# Mutating a nanobody against a YceI-like protein

The target was a lipid/polyisoprenoid-binding YceI-like domain-containing protein from Streptomyces, possibly a single domain of it.

Target sequence: MTVDGTWAITYQGPTGDKQADLVLSTDGTTMTGTFDGTPIDDGEIHGTEFSYTAKLTSPAKIKVKTTGTVDGDTMSGKVKAAFMTFKFSGKRKAE

Starting nanobody (residues numbered sequentially along each chain): QVQLQESGGGLVQAGGSLRLSCAASGNEDEIRYVGWYRQAPGKEREFVAAIKVSGGTEYADSVKGRFTISRDNAKNTVYLQMNSLKPEDTAVYYCASYNFKYWGQGTQVTVSS

A model of the two together, with the target as the first chain:
């Protein structure tokens, strides 16, 4: 099981769902990568559960904490910012 | 339906203070959360601070220790007390409801060096 690779993320937005690419690499429990081209911070993975910090840029730039679970070629979870919570889902992209 | 109206902006010298107000009206559930955001010329709009009806607050790192958000539930009004203002705080300041659903029209804050 590895989360390494590129994931197609769909997440809630105010006017409908938004799309983004999440690129992940792991080294032990440390997770690095990019969300929509911007580096993620504080990435961790433990078993099937992961978390990281990123920045959304629309409708406003805001720091977010993402937590989620990987199941094979899918993932799902929550994005939290300033007391707001948004759901996301993801599918592994073909190489 | 929710309406949000900002006020209290103006010109202030660096090191000075301003207090912004966001008057909220409409559906009670939709105004239990208010956030402040700002947009400087040529920059993306960014989060500043948020407050829940319960009194919980959160701040962007760039304003912690200088800005204080508060609310008066009887008046349905949220305040942003801005102290130790810097030229980089110059922006149009907006208040918005949960999930960015409703926005005010904005109020200009200009901090001169």
């Amino acid at each position: 099981m590895t989360v390494d690779g590129t994931w197609a993320i769909t997440y809630q937005g105010p006017t409908g769902d938004k799309q983004a690419d999440l690129v992940l690499s792991t080294d032990g429990t440390t997770m690095t990568g990019t969300f929509d081209g911007t580096p993620i911070d504080d990435g961790e993975i433990h078993g099937t559960e992961f978390s990281y910090t990123a920045k959304l840029t629309s409708p406003a730039k805001i720091k977010v904490k993402t937590t989620g679970t990987v199941d094979g070629d899918t993932m799902s979870g929550k994005v939290k910012a300033a007391f707001m919570t948004f759901k996301f889902s993801g599918k592994r992209k073909a190489e | 339906q929710v309406q949000l109206q900002e006020s209290g902006g103006g010109l202030v010298q660096a090191g000075g203070s301003l207090r912004l107000s966001c008057a909220a009206s409409g559906n009670e559930d939709e105004i239990r959360y208010v956030g402040w955001y700002r947009q400087a010329p040529g920059k993306e709009r960014e989060f500043v601070a948020a407050i829940k009806v319960s009194g919980g607050t959160e701040y962007a790192d760039s304003v912690k220790g200088r800005f204080t958000i508060s609310r008066d539930n009887a008046k349905n009004t949220v305040y942003l007390q801005m102290n130790s203002l810097k030229p980089e705080d110059t922006a149009v300041y907006y208040c918005a409801s949960y999930n960015f659903k409703y926005w005010g029209q904005g109020t200009q804050v200009t901090v001169s060096s």

All structures and outcomes here reflect a computational model's view of the interface, not laboratory measurements.

## 1. Y33R

The Y33R variant was predicted to bind far less avidly than the baseline, here the starting nanobody. In CDR1, Tyr33 had rested against target Ala82, Phe83 and Met84 and hydrogen-bonded to the Ala82 backbone. Arginine gave no reliable model of the complex, plausibly because a flexible, charged chain suited this greasy patch poorly.

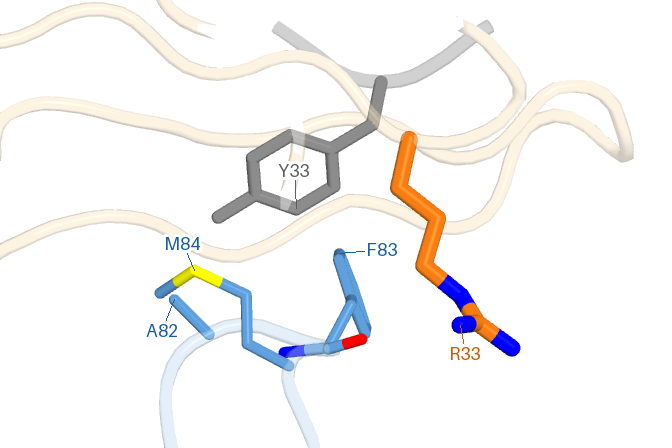
Y33R beside target Ala82, Phe83 and Met84, with the old side chain gray, the new one orange and target residues blue. These views use one predicted model apiece and draw its polar contacts as dashes; the description keeps to bonds found in a majority of the models.

## 2. T57I and F100I

With T57I and F100I, predicted association was strongly disfavored relative to the baseline. The binder's Thr57 (CDR2) had only grazed target Phe83, while its Phe100 (CDR3) had lain against target Pro59 and Met84. The variant could not be placed with confidence. Losing the ring was a plausible cause, though the mutations came together.

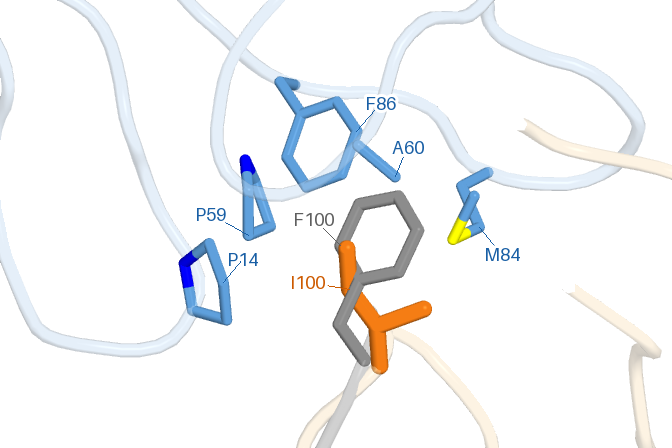
F100I near target Pro59, Met84 and Phe86.

## 3. G56P, T57I, Y98F and F100L

The predicted binding verdict for G56P, T57I, Y98F and F100L: worsened. In CDR3, Y98F removed the hydroxyl from a residue that had touched target Met84 and hydrogen-bonded to the Thr85 backbone, and F100L removed a ring. The CDR2 positions had only brushed target Phe83. No dependable pose emerged to separate their effects.

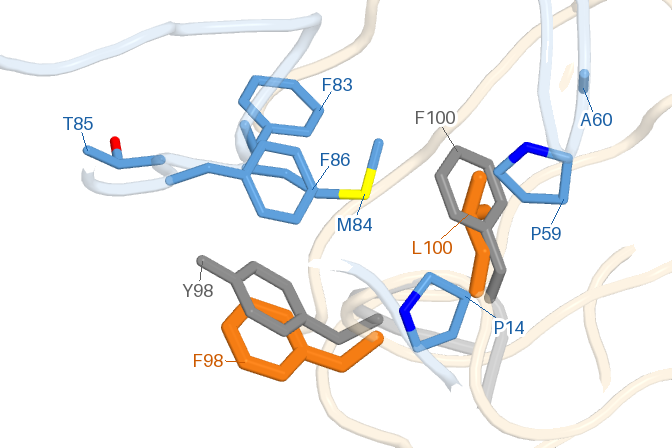
F100L and Y98F near target Pro59, Met84 and Thr85.

## 4. Y33F, A50S, Y98E and N99G

After Y33F, A50S, Y98E and N99G, the binder was expected to bind much more loosely, and its pose was uncertain. Position 33 lost its hydroxyl, a charge replaced the ring beside target Met84, and glycine removed the side chain that had met target Phe86. Ala50 in CDR2 had been a marginal contact. Several of these changes could have contributed.

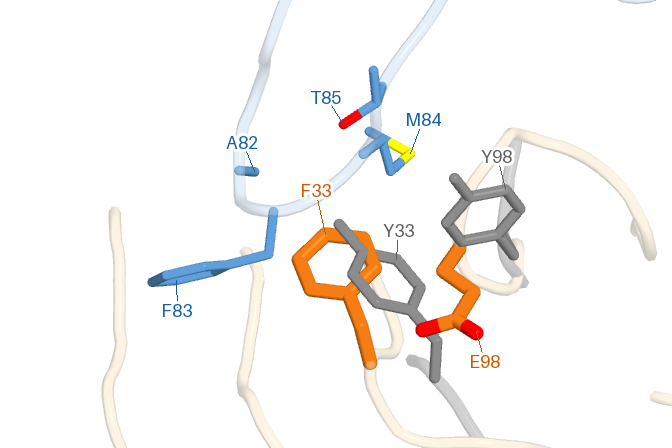
Y33F and Y98E near target Ala82, Phe83, Met84 and Thr85.

## 5. Y33D

The Y33D variant was likely to bind far less avidly than the baseline, with no trustworthy pose. Both charges had now fared badly at binder position 33, suggesting that what mattered was tyrosine's fit against target Ala82, Phe83 and Met84.

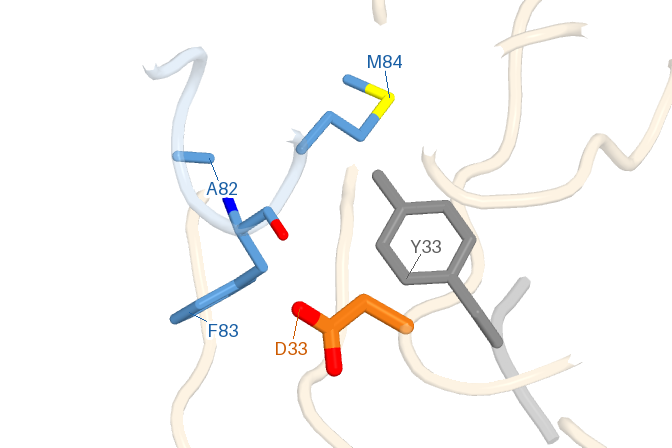
Y33D beside target Ala82, Phe83 and Met84.

## 6. Y33F, G56Y, Y98L and F100L

For the binder carrying Y33F, G56Y, Y98L and F100L, modelled association was heavily disfavored. The leucines kept CDR3 hydrophobic but removed its rings beside target Met84, while position 33 lost its hydroxyl and position 56 gained bulk. Hydrophobicity alone seemed insufficient, although the unresolved pose left the cause open.

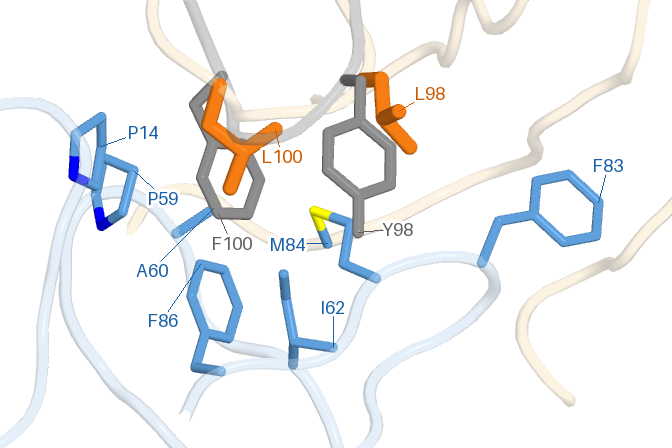
F100L and Y98L near target Pro59, Met84 and Phe86.

## 7. G56R and F100W

The computed binding verdict for G56R and F100W: improved. The binder's Trp100 kept the contacts with target Pro59 and Met84 and also reached Pro14 and Phe86, as though the larger ring filled spare hydrophobic space. Its Arg56 lay against target Phe83, which glycine had hardly reached. Either could have helped, and both entered the baseline.

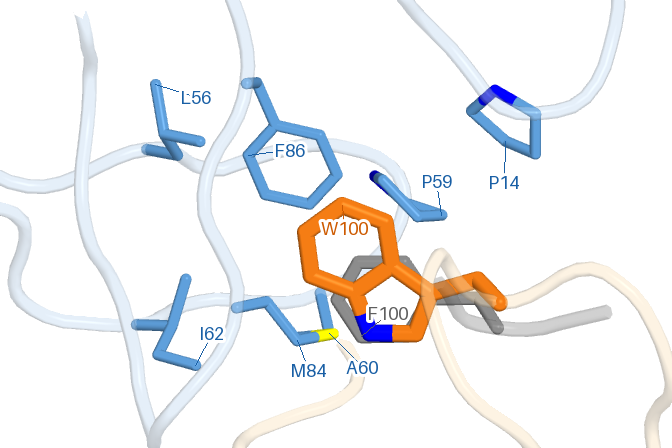
F100W among target Pro14, Pro59, Met84 and Phe86.

## 8. V53S

After V53S, the binder was predicted to bind about as before. Neither valine nor serine at this CDR2 position made lasting contact with the target, which probably explained the indifference. The baseline kept valine.

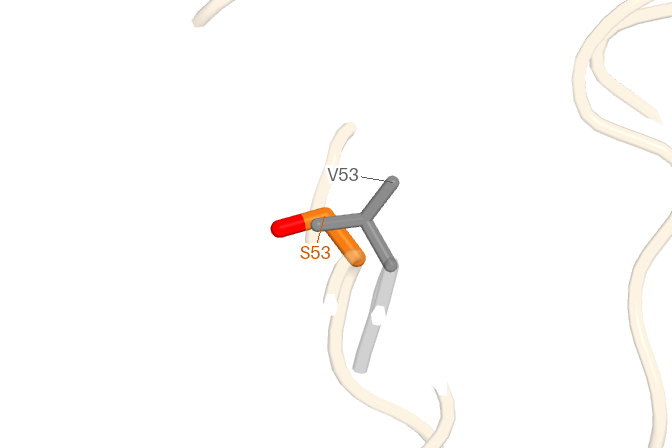
V53S, with no target residue close enough to be drawn.

## 9. N99Y

The N99Y variant was expected to bind more avidly than the baseline. The binder's Asn99 had touched only target Phe86, whereas tyrosine lay along Met84, Thr85 and Phe86 and hydrogen-bonded to the Thr85 backbone. Covering more of this strand probably helped.

Elsewhere, the binder's Tyr98 moved its hydrogen bond from the backbone of target Thr85 to that of Phe83, and Tyr33 lost touch with Met84. Binder Glu58 gained a hydrogen bond to the target's Ala82 backbone, and binder Asp61 formed a salt bridge with target Lys63. N99Y was carried forward.

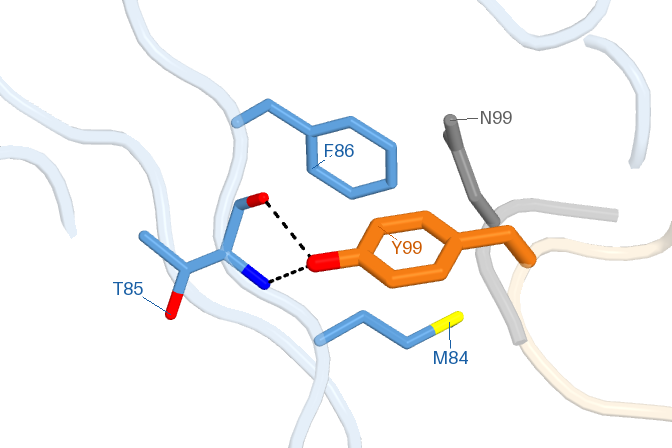
N99Y beside target Met84, Thr85 and Phe86.

## 10. Y99W

With Y99W, predicted association was disfavored relative to the baseline. Tryptophan kept the Thr85 hydrogen bond and Phe86 contact on the target, but leaned toward Gln12 and Gly13 instead of lying along Met84 and Thr85. The binder's Asp61 salt bridge also disappeared. The bigger ring may have fitted the strand less well, and Tyr99 stayed.

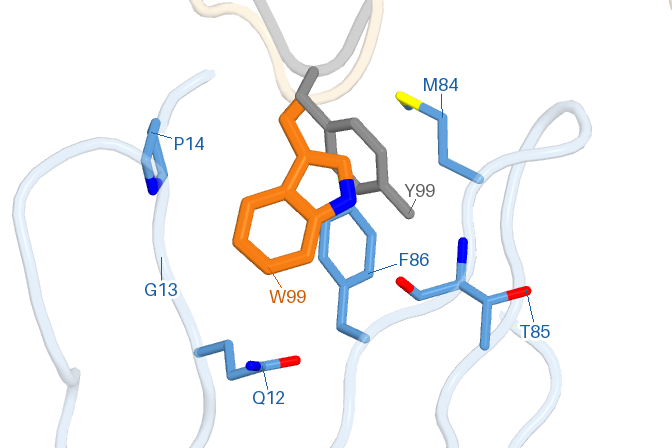
Y99W near target Gln12, Gly13, Thr85 and Phe86.

## 11. Y33M, R56Y, Y98F and W100L

The modelled binding verdict for Y33M, R56Y, Y98F and W100L: greatly worsened. The binder's Met33 touched only target Met84, giving up Ala82 and Phe83, and Phe98 lost the hydrogen bond to the Phe83 backbone. Leu100 fell short of target Pro14 and Phe86, while Tyr56 still met Phe83. The losses probably added up.

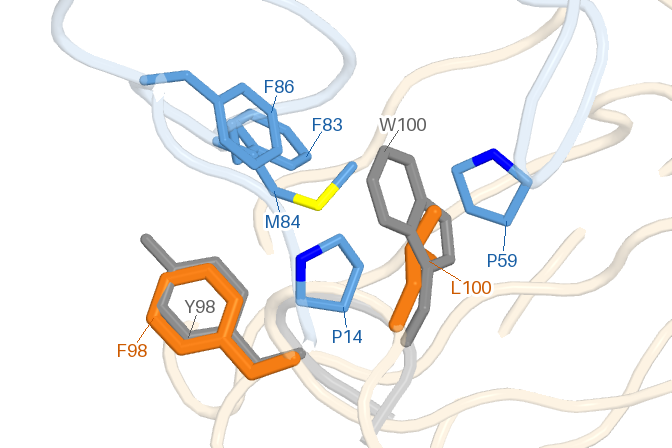
W100L and Y98F near target Pro14, Pro59, Met84 and Phe86.

## 12. Y33N and Y99N

After Y33N and Y99N, the binder was predicted to bind far more loosely. Its Asn33 merely skimmed target Phe83 and lost the Ala82 hydrogen bond, while Asn99 retained only Phe86. The small amides apparently could not cover the same surface, and new contacts from binder Trp100 to target Leu56 and Ile62 did not compensate.

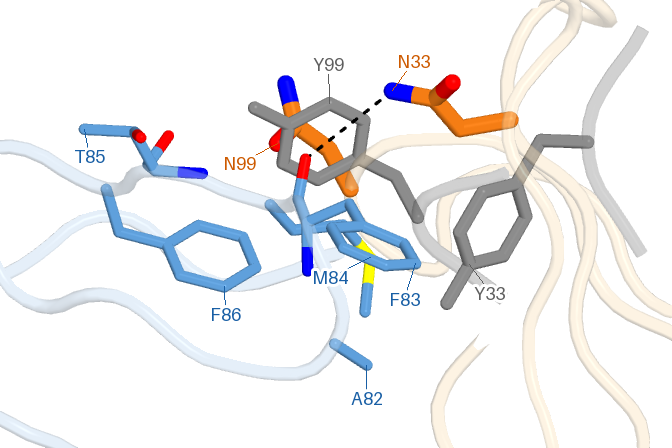
Y99N and Y33N near target Ala82, Phe83, Thr85 and Phe86.

## 13. Y33H and Y99N

The variant with Y33H and Y99N was likely to bind much less avidly than the baseline. The binder's His33 held no persistent contact, and Asn99 only brushed target Pro14 and Met84. A smaller, more polar ring seemed a poor substitute for Tyr33, though reverting position 99 probably cost something too.

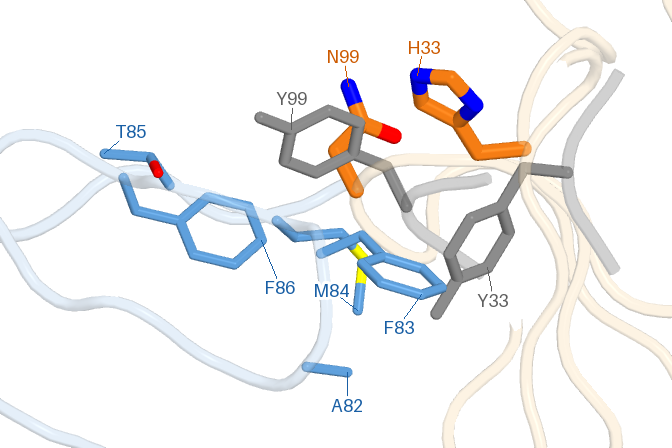
Y99N and Y33H near target Ala82, Phe83, Met84 and Thr85.

## 14. K52W

For the binder carrying K52W, computed association was strongly disfavored, and no convincing pose was found. Lys52 in CDR2 had rested against target Phe83. An aromatic partner might seem natural there, but the rigid indole may have been too bulky for a space that accepted a flexible chain.

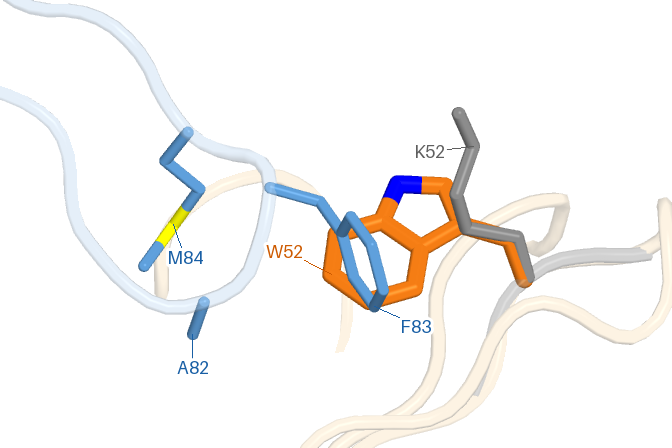
K52W near target Ala82, Phe83 and Met84, with the variant laid onto the earlier design's pose.

## 15. T57I

The predicted binding verdict for T57I: steady. Isoleucine, like threonine, only grazed target Phe83, and it was not kept. This pointed toward F100I as the costly mutation in variant 2, although the baseline had changed since then.

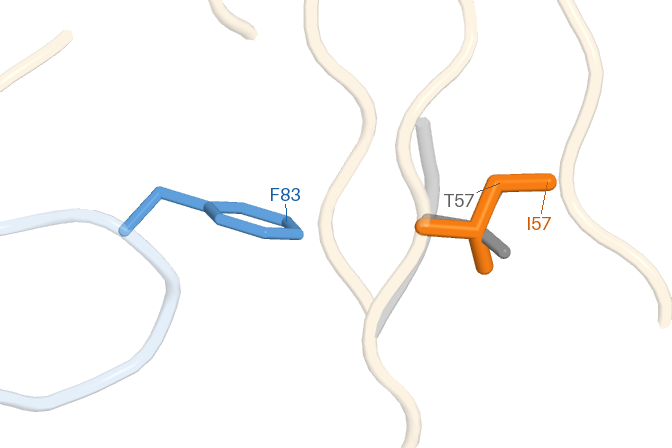
T57I beside target Phe83.

## 16. Y33F, R56K, E58G and Y98F

After Y33F, R56K, E58G and Y98F, the binder was expected to bind more loosely. Its Phe33, Lys56 and Phe98 all still touched the target, but Gly58 scarcely did. Hydrogen bonds from positions 33 and 58 to the target's Ala82 backbone vanished, as did the one from 98 to Phe83. Framework Phe47 also lost its backbone pairing with target Lys61. Rings alone apparently did not preserve the binding arrangement, though no mutation could be singled out.

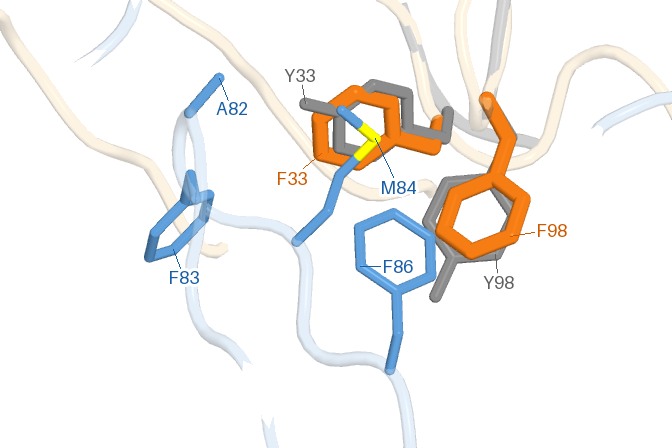
Y33F and Y98F near target Ala82, Phe83, Met84 and Phe86, with the old binder laid onto the new pose.

## 17. R32N, K52E, V53S and Y99K

The variant with R32N, K52E, V53S and Y99K was predicted to bind more avidly than the baseline. The binder's Lys99 kept the hydrogen bond to the target's Thr85 backbone and the Phe86 contact, so neither required a ring. Glu52 met target Phe83 as lysine had, and positions 32 (CDR1) and 53 made no lasting contact.

Binder Tyr33 regained target Met84 and Trp100 added Ile62, but Glu58 and Tyr98 lost their hydrogen bonds to the Ala82 and Phe83 backbones. These trades did not clearly explain the gain. All four mutations joined the baseline.

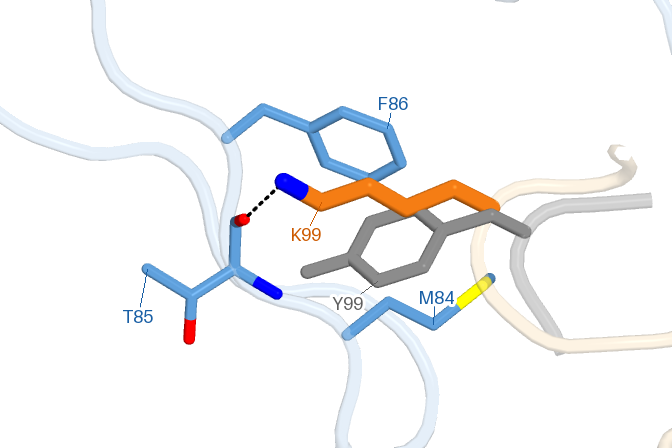
Y99K beside target Met84, Thr85 and Phe86.

## 18. N32R, R56D, K99N and W100F

With N32R, R56D, K99N and W100F, predicted association fell far below the baseline. The binder's Phe100 no longer reached target Pro14, Ile62 or Phe86, and Asn99 lost the Thr85 hydrogen bond. Asp56 still met target Phe83, and Arg32 stayed clear. Even the unchanged Tyr33 let go of target Ala82, suggesting that the mutations together unsettled neighboring contacts.

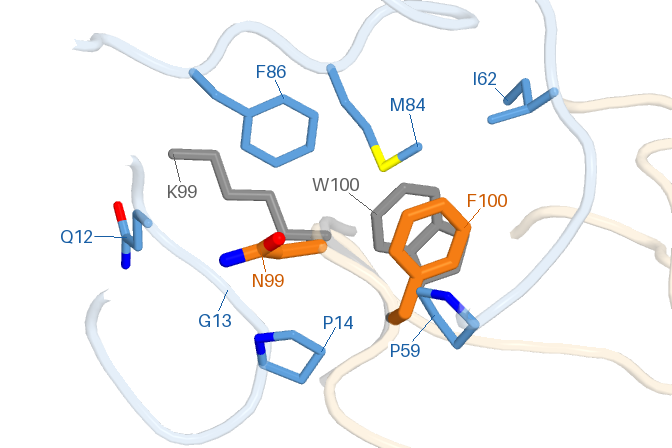
W100F and K99N near target Pro14, Ile62, Thr85 and Phe86.

## 19. Y33R and E52F

The computed binding verdict for Y33R and E52F: sharply worsened, with no credible pose. Both original binder residues had contacted target Phe83. Y33R alone had already been very damaging, so this said little about phenylalanine at 52.

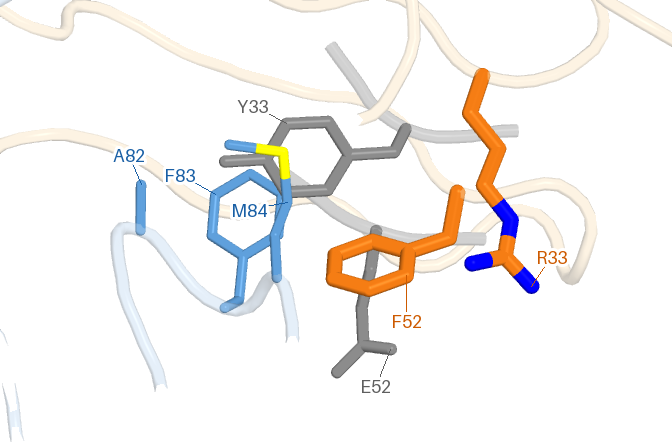
Y33R and E52F near target Ala82, Phe83 and Met84.

## What the predictions favored

The best design was variant 17, carrying R32N, K52E, V53S, G56R, N99K and F100W relative to the start. It was predicted to bind far better than the starting nanobody, with a confidently modelled interface.

Final sequence: QVQLQESGGGLVQAGGSLRLSCAASGNEDEINYVGWYRQAPGKEREFVAAIESSGRTEYADSVKGRFTISRDNAKNTVYLQMNSLKPEDTAVYYCASYKWKYWGQGTQVTVSS

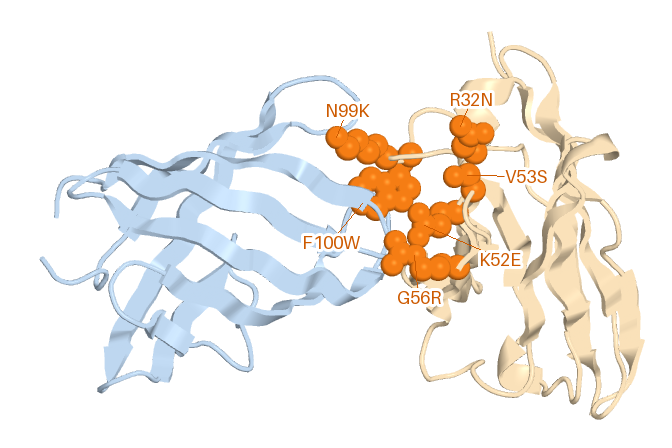
The whole final complex, with the target pale blue, the binder pale orange and side chains that differ from the start as orange spheres.

The predictions favored a binder that covered the target's hydrophobic stretch from Ala82 to Phe86 while hydrogen-bonding to its backbone. Tyrosine suited binder position 33, where it did both. Tyr98 played a similar role, though it was never mutated alone. Tryptophan appeared best at 100, spanning target Pro14, Pro59, Ile62, Met84 and Phe86. At 99, tyrosine and lysine both reached Thr85 and Phe86 in improved designs, whereas tryptophan fared worse than tyrosine.

Around target Phe83, the best design used flexible side chains: Glu52, Arg56 and Glu58. Its unmutated framework supplied the rest, with Arg45 and Phe47 pairing with the backbone of target Lys61, and Tyr37, Glu44 and Trp103 meeting the target's loop from Thr57 to Ala60. Binder positions 53 and 57 tolerated the substitutions tried alone.

The predictions argued against charge at binder position 33 and tryptophan at 52. On the evidence of combined mutations, they also disfavored other replacements for Tyr33, smaller side chains at 100 and giving up hydrogen bonds to the target's backbone.